Q: The target is glutamyl-tRNA amidotransferase from Bacteroidota: MVVSIVNQIPIDLKNAMLAKDKVKLAALRAIKSAFLLESTRDGSKSEISDELAQQIISKLHKQRMDAYKIYVDQNRKDLADEEIQQAEILEKYLPKQLSETEIKKELESIIGEVGASTMADIGKVMGKAMASLKGKADGSLISKLVKELLS

The starting minibinder is: SAAYRRFLRQFREFLRRVLEALRRLAERLADDDDDDDDDDDDDDLDEIAELRYYAADQMKRYREYRAVLFQQ

Modelled complex:
């Protein structure tokens, strides 16, 4: 039996409470609260699909990564460490994230497939890249790498 | 900065959604009779408590983020 993301979160919360894992508790409770907020949107409790749950968790993940970048830039490693640790916990519920090397390999394949060679082709490449890599890579990293590969 | 504007926009939207959810839950409690006929009020109170916790946590995160950005 496959356990949905919505049903897995309470299980993981209980285990994190028993382990007294403060960072995991913070990340999981943010998920629980975001699910609750989403389920009350239309005035009645509605069930959250795995697709919607992943969209919600992906947004939380991006928030942590954005904060992480700022804290690193400002030499606040204490705050940056907390953000990246929570982001790593959130990744458990998301599609496997590709490394930069893996992203470049896929982009090179797409570029070859569509016959792209210059920045004039960037829109065509980006359209296929975003569709192929949806949920597996950060959109701004994809854009950066496409620009590097076509230049 | 574009990153700060994006964060502020997301935080304002978060606050709006939390306040609306709390308003809806409070309306459900106000519509119940004072009779002791079920335990639905306990679920609504738990949800209110959870949303209040979430708002406090997000406010803490907002304050830390803003403090770091404006230390320069």
């Amino acid at each position: 039996m496959v356990v949905s993301i919505v049903n897995q979160i309470p299980i993981d919360l209980k285990n994190a409470m028993l382990a007294k894992d403060k960072v995991k508790l913070a990340a999981l409770r943010a998920i629980k609260s975001a699910f609750l907020l989403e389920s009350t949107r239309d005035g009645s409790k509605s069930e959250i699909s795995d697709e919607l749950a992943q969209q919600i968790i992906s947004k939380l993940h991006k928030q942590r990564m954005d904060a992480y970048k700022i804290y690193v830039d400002q030499n606040r490693k204490d705050l940056a460490d907390e953000e990246i640790q929570q982001a790593e916990i959130l990744e458990k519920y998301l599609p496997k994230q590709l490394s930069e090397t893996e992203i470049k390999k896929e982009l090179e394949s797409i570029i070859g497939e569509v016959g792209a060679s210059t920045m004039a082709d960037i829109g065509k490449v980006m359209g296929k890249a975003m569709a192929s890599l949806k949920g597996k890579a950060d959109g701004s990293l994809i854009s950066k790498l496409v620009k590097e590969l076509l230049s | 900065s574009a990153a700060y504007r994006r964060f502020l926009r997301q935080f304002r939207e978060f606050l709006r959604r939390v306040l609306e959810a709390l308003r809806r839950l409070a309306e459900r409690l106000a519509d119940d009779d004072d009779d002791d006929d079920d335990d639905d009020d306990d679920d609504d109170l738990d949800e209110i408590a959870e949303l209040r916790y979430y708002a406090a946590d997000q406010m803490k995160r907002y304050r830390e983020y803003r403090a770091v950005l404006f230390q320069q």

All structures and binding effects here are inferred by computation, not observed.

Binder Tyr65, in helix 2, packs against target Ile70 and Tyr71. Would Tyr65Leu be expected to raise or lower binding?

A: Raise it, most likely, so it becomes the running best. Leucine keeps both contacts and a backbone hydrogen bond to Tyr71, while binder Ala3 reaches target Asp66 and Ile70. A smaller hydrophobic side chain may let the helices settle closer.

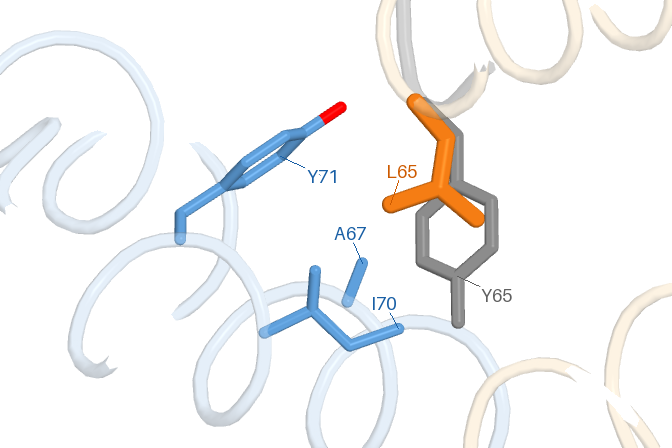
Tyr65Leu beside target Ala67, Ile70 and Tyr71, with the old side chain gray, the new orange and the target blue. Only one of the repeated predictions is pictured each time, with dashes for its possible hydrogen bonds; the text counts only contacts that most of the models share.

Q: Binder Glu27, in helix 1, has no lasting target contact. Does Glu27Arg compromise recognition?

A: No, predicted recognition is about the same, and the mutation is dropped. Arginine finds no partner either.

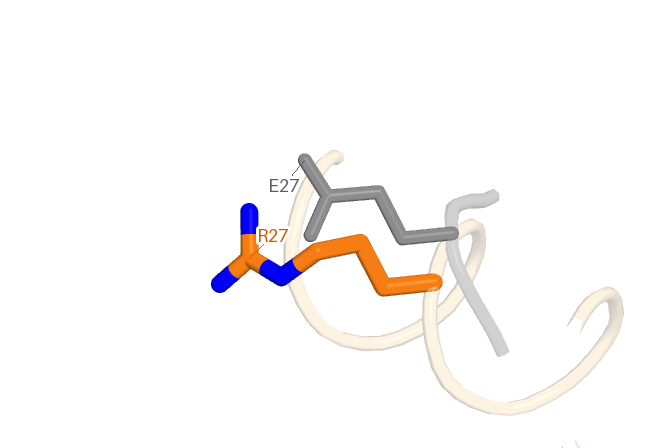
Glu27Arg, with no target residue near enough to draw.

Q: Binder Arg24 hydrogen-bonds to target Thr40's backbone and touches Gly43, Tyr54 rests on target Ser33 and Ala34, and Arg66 has no steady contact. How does Arg24Val + Tyr54Asp + Arg66Leu alter the interaction?

A: The predicted interaction is enhanced, and all three carry forward. Val24 packs against target Thr40, Gly43 and Ser44, Asp54 hydrogen-bonds to Ser33, and Leu66 stays clear. Shorter side chains may fit better, though this step cannot divide the credit.

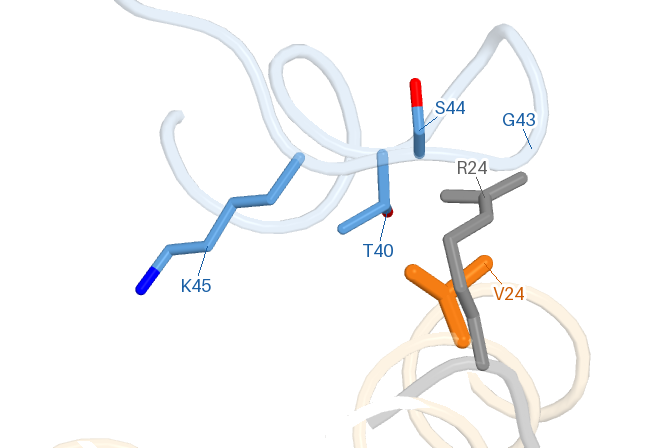
Arg24Val near target Thr40, Gly43, Ser44 and Lys45, with the old binder overlaid on the new pose.

Q: Binder Leu25 and Glu47 touch target Leu36, Glu47 also pairs with Lys45, and Asp54 bonds to Ser33. Would Leu25Asp + Glu47Asp + Asp54Pro be expected to raise or lower binding?

A: Lower it sharply, most likely; no reliable arrangement of the complex emerges. Charge against a leucine, a shortened acid and proline within a helix are all plausible causes.

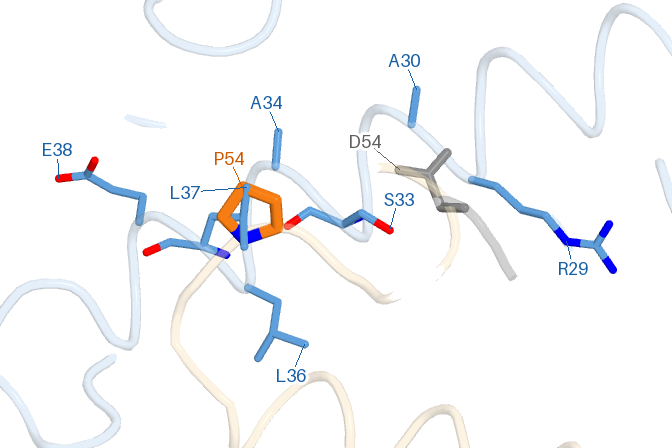
Asp54Pro overlaid on the earlier pose, near target Arg29, Ala30, Ser33 and Leu37.

Q: Does Asp54Tyr alone, replacing the binder's partner for target Ser33, compromise recognition?

A: Yes, predicted recognition suffers. Tyrosine packs against target Ala30 and Ser33 but loses the hydrogen bond, suggesting that a small polar acceptor suits this spot better than a ring.

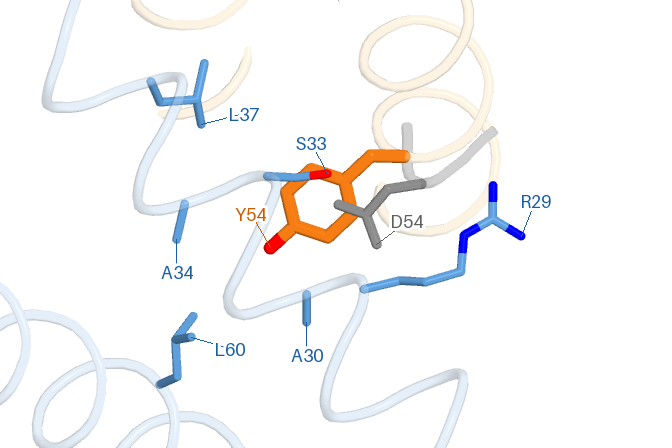
Asp54Tyr near target Arg29, Ala30 and Ser33.

Q: Binder Arg17 touches target Leu37 and Arg41 and bonds to Leu37's backbone, Tyr53 lies against Arg29, and Asp54 bonds to Ser33. How does Arg17Glu + Tyr53Gln + Asp54Tyr alter the interaction?

A: It is predicted to diminish. Glu17 trades its backbone bond for a salt bridge with target Arg41, Gln53 loses contact, and Tyr54 again lacks the Ser33 bond, which could alone explain the decline.

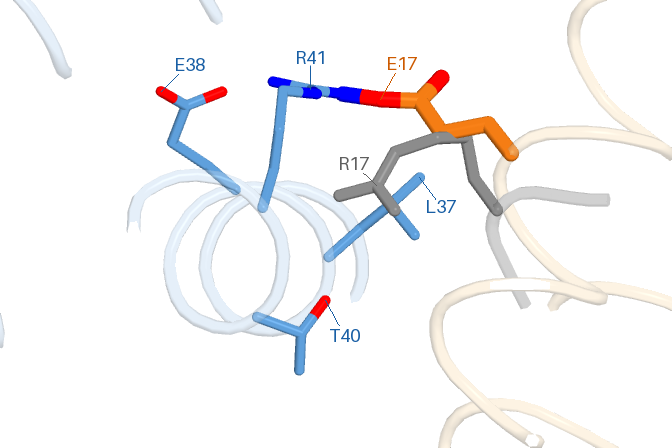
Arg17Glu near target Leu37, Glu38, Thr40 and Arg41.

Q: Binder Asp44 pairs with target Lys45, Leu51 covers Leu36 and Leu37, and Leu69 touches Ile70. Is Asp44Leu + Leu51Lys + Leu69Met predicted to raise or lower binding?

A: Lower it greatly, most likely, leaving no dependable pose. Burying lysine against two target leucines is the leading suspect, though the salt bridge is also removed.

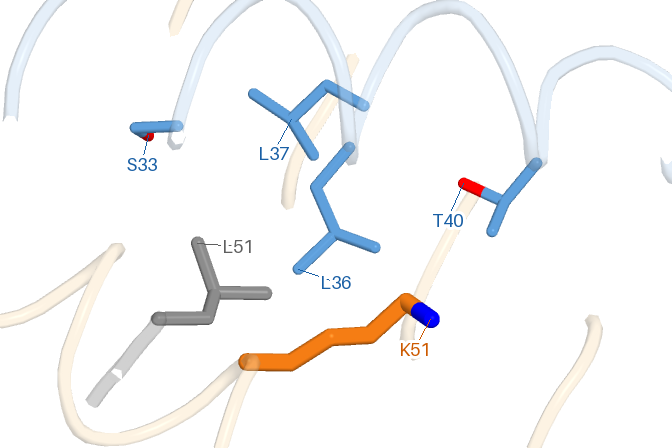
Leu51Lys near target Ser33, Leu36, Leu37 and Thr40.

Q: Binder Glu20 grazes target Thr40, while Glu27 and Asp32 hold no contact. Does Glu20His + Glu27Arg + Asp32Ala compromise recognition?

A: No, predicted recognition improves, making this the running best. His20 packs against target Arg41 and hydrogen-bonds to the Thr40 and Arg41 backbone. Arg27, which earlier made little difference alone, now bonds to Gly43's backbone, while Ala32 stays clear. Donors probably suit the exposed carbonyls where this target helix ends.

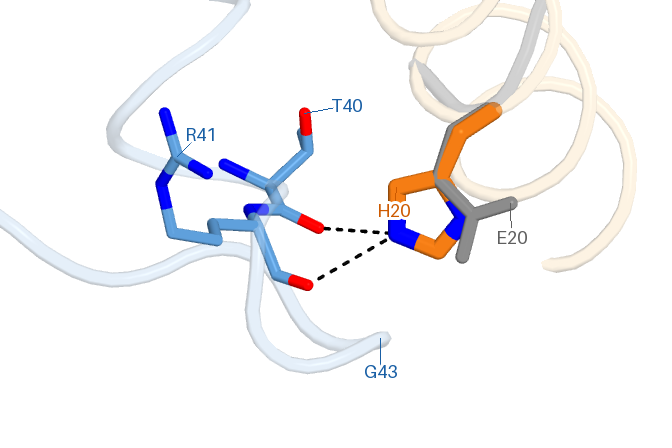
Glu20His near target Thr40, Arg41 and Gly43.

Q: Binder Asp54 still bonds to target Ser33. How does Asp54Tyr alter the interaction in this background?

A: The predicted interaction is diminished. Packing on target Ala30 and Ser33 again seems a poor trade for the hydrogen bond. Binder Glu50 also switches its salt bridge from target Lys32 to Arg29.

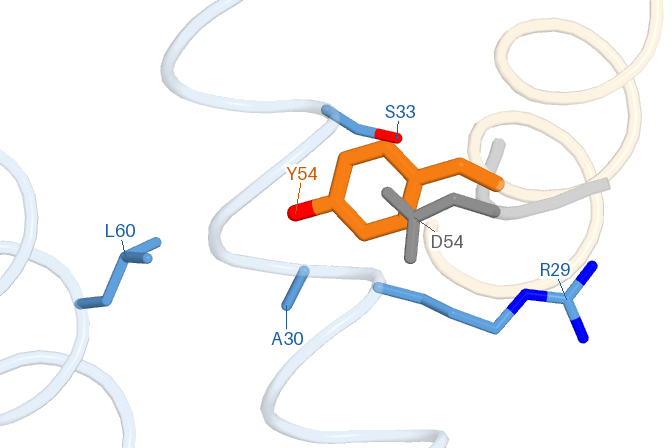
Asp54Tyr near target Arg29, Ala30, Ser33 and Leu60.

Q: Binder His20 bonds to target Thr40 and Arg41, Asp54 bonds to Ser33, and Arg63 has no steady partner. Would His20Arg + Asp54Tyr + Arg63Ala be expected to raise or lower binding?

A: Lower it substantially, most likely. Arg20 keeps target Arg41 but loses the Thr40 bond, Tyr54 loses the Ser33 bond, and Ala63 makes no contact. The predicted drop exceeds that of Asp54Tyr alone, so the other mutations probably contribute.

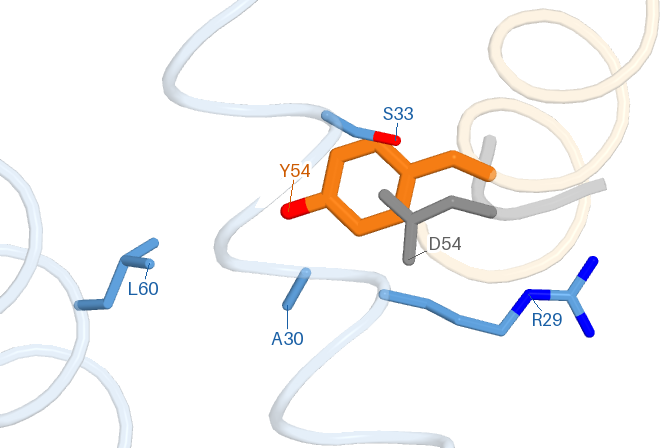
Asp54Tyr beside target Arg29, Ala30 and Ser33.

Q: Binder Asp44 pairs with target Lys45, Tyr62 brushes Gln63, and Leu69 touches Ile70. Does Asp44Lys + Tyr62His + Leu69Ile compromise recognition?

A: Yes, in the prediction. Ile69 keeps target Ile70, but Lys44 and His62 hold no contact, and binder His20 loses target Arg41. Reversing the charge beside Lys45 may be responsible.

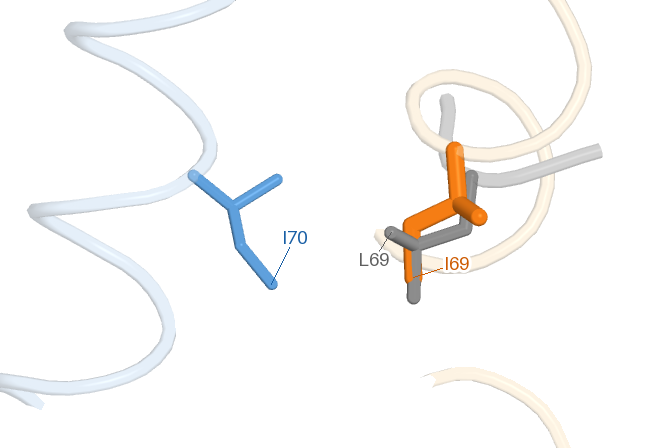
Leu69Ile beside target Ile70.

Q: Binder Phe7 packs against target Asp66 and Ile70. How does Phe7Val alter the interaction?

A: It leaves the predicted interaction essentially unaltered, so Phe7 stays. Valine only grazes Ile70, suggesting that the ring's contacts are dispensable.

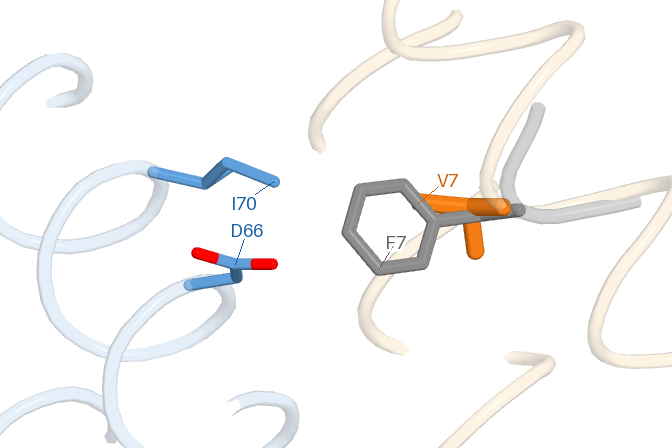
Phe7Val near target Asp66 and Ile70.

Q: Binder Leu65 sits against target Ala67, Ile70 and Tyr71. Is Leu65Ile predicted to raise or lower binding?

A: Neither, most likely, and leucine stays. Isoleucine keeps the same contacts, so this patch apparently accepts either shape.

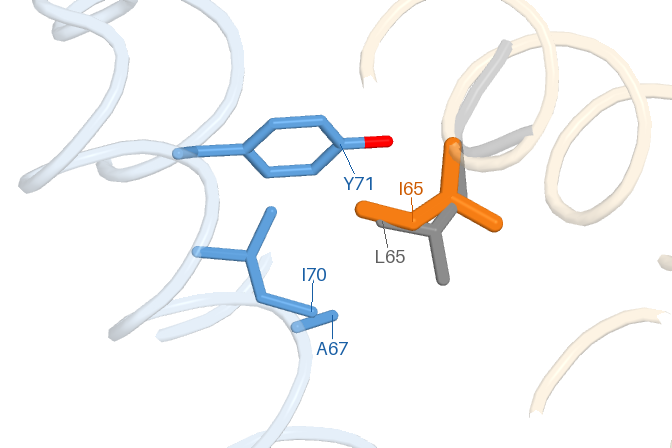
Leu65Ile against target Ala67, Ile70 and Tyr71.

Q: Binder Arg28 lies against target Lys45, Glu47 pairs with Lys45 and touches Leu36, and Leu69 meets Ile70. Does Arg28Lys + Glu47Arg + Leu69Tyr compromise recognition?

A: Yes, severely, by prediction. Tyr69 keeps target Ile70, but Lys28 loses contact and Arg47 merely brushes Leu36. Binder Val24 and Arg27 release target Gly43. Replacing Lys45's acidic partner with a positive charge plausibly unseats that loop.

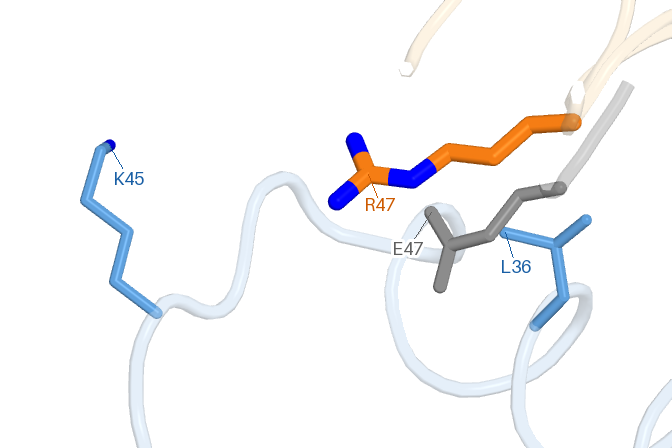
Glu47Arg near target Leu36 and Lys45.

Q: Binder Glu47 contacts target Leu36 and Lys45, Leu65 covers Ala67, Ile70 and Tyr71, and Leu69 touches Ile70. How does Glu47Arg + Leu65Phe + Leu69Pro alter the interaction?

A: The predicted interaction is greatly diminished. Arg47 keeps target Leu36 without the salt bridge, Phe65 loses Ala67, and Pro69 leaves Ile70. Charge reversal is again suspect, but proline may also disrupt the binder's helix.

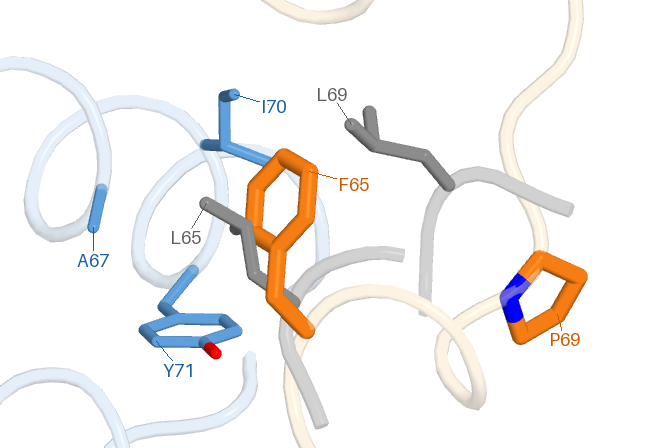
Leu65Phe + Leu69Pro near target Ala67, Ile70 and Tyr71.

Q: Binder Arg17 contacts target Leu37 and Arg41, Asp44 pairs with Lys45, and Leu69 touches Ile70. Would Arg17Glu + Asp44Glu + Leu69Val be expected to raise or lower binding?

A: Neither, most likely, so none is kept. Glu17 retains only target Leu37, while Glu44 and Val69 just skim their partners. The thinner contacts do not explain this tolerance.

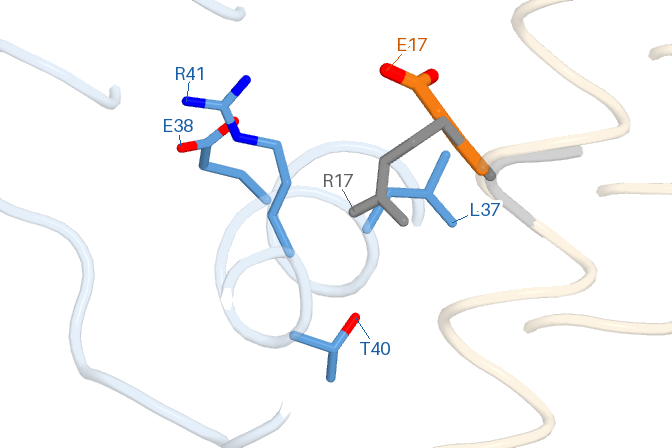
Arg17Glu beside target Leu37, Glu38 and Arg41.

Q: Binder Asp43 has no steady target contact. Does Asp43Glu compromise recognition?

A: No, predicted recognition is unaffected, and aspartate stays. Glutamate keeps the charge and only grazes target Lys45, probably too lightly to matter.

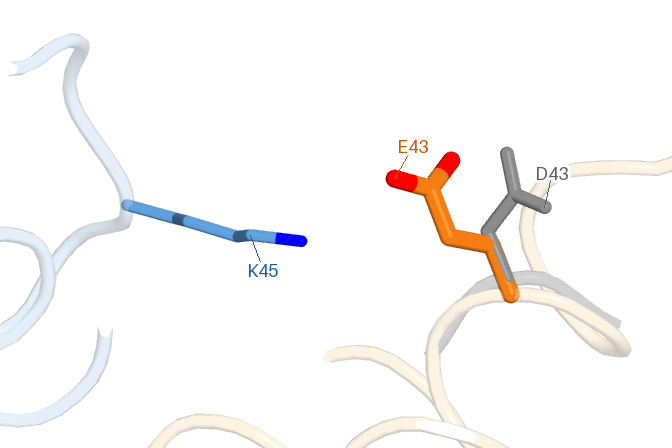
Asp43Glu near target Lys45.

Q: Which design is best overall?

A: The one carrying Tyr65Leu, Arg24Val + Tyr54Asp + Arg66Leu, and Glu20His + Glu27Arg + Asp32Ala. It has a confidently modelled interface and is predicted to bind far better than the start: SAAYRRFLRQFREFLRRVLHALRVLARRLADADDDDDDDDDDDDLDEIAELRYDAADQMKRYRELLAVLFQQ

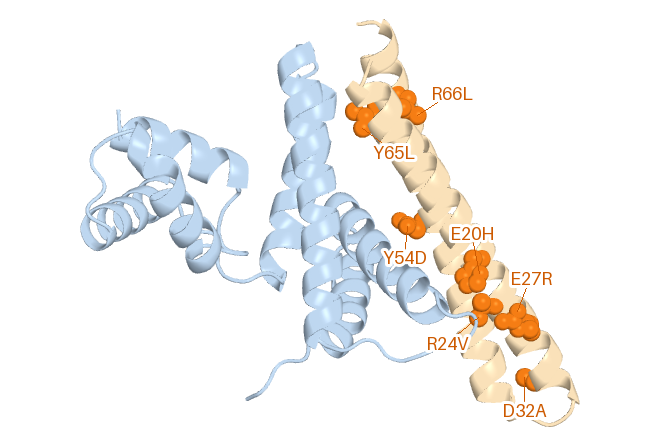
The final complex, with the target pale blue, the binder pale orange and the changed side chains as orange spheres.

Q: What does this target want from a binder?

A: The predictions favor hydrophobic cover on two patches. Binder Phe14, Val18, Leu25 and Leu51 meet target Leu36 and Leu37, while binder Leu65, Val68 and Leu69 meet Ile70 and Tyr71. At binder position 65, leucine is favored over tyrosine, and isoleucine does about as well.

Around these patches, they favor small, polar Asp54 facing target Ser33, compact Val24 against the Gly43 loop, and the donors His20 and Arg27 on nearby target backbone, though only position 54 has its benefit isolated. Binder acids complement the target's positive charges: Asp44 and Glu47 at Lys45, and Glu50 at Lys32. Binder positions 7, 17 and 43 appear more forgiving.

The predictions clearly disfavor tyrosine at binder position 54. On the weaker evidence of combined mutations, they also disfavor charges against the target's leucines, positive residues at binder positions 44 and 47, and proline in helix 2.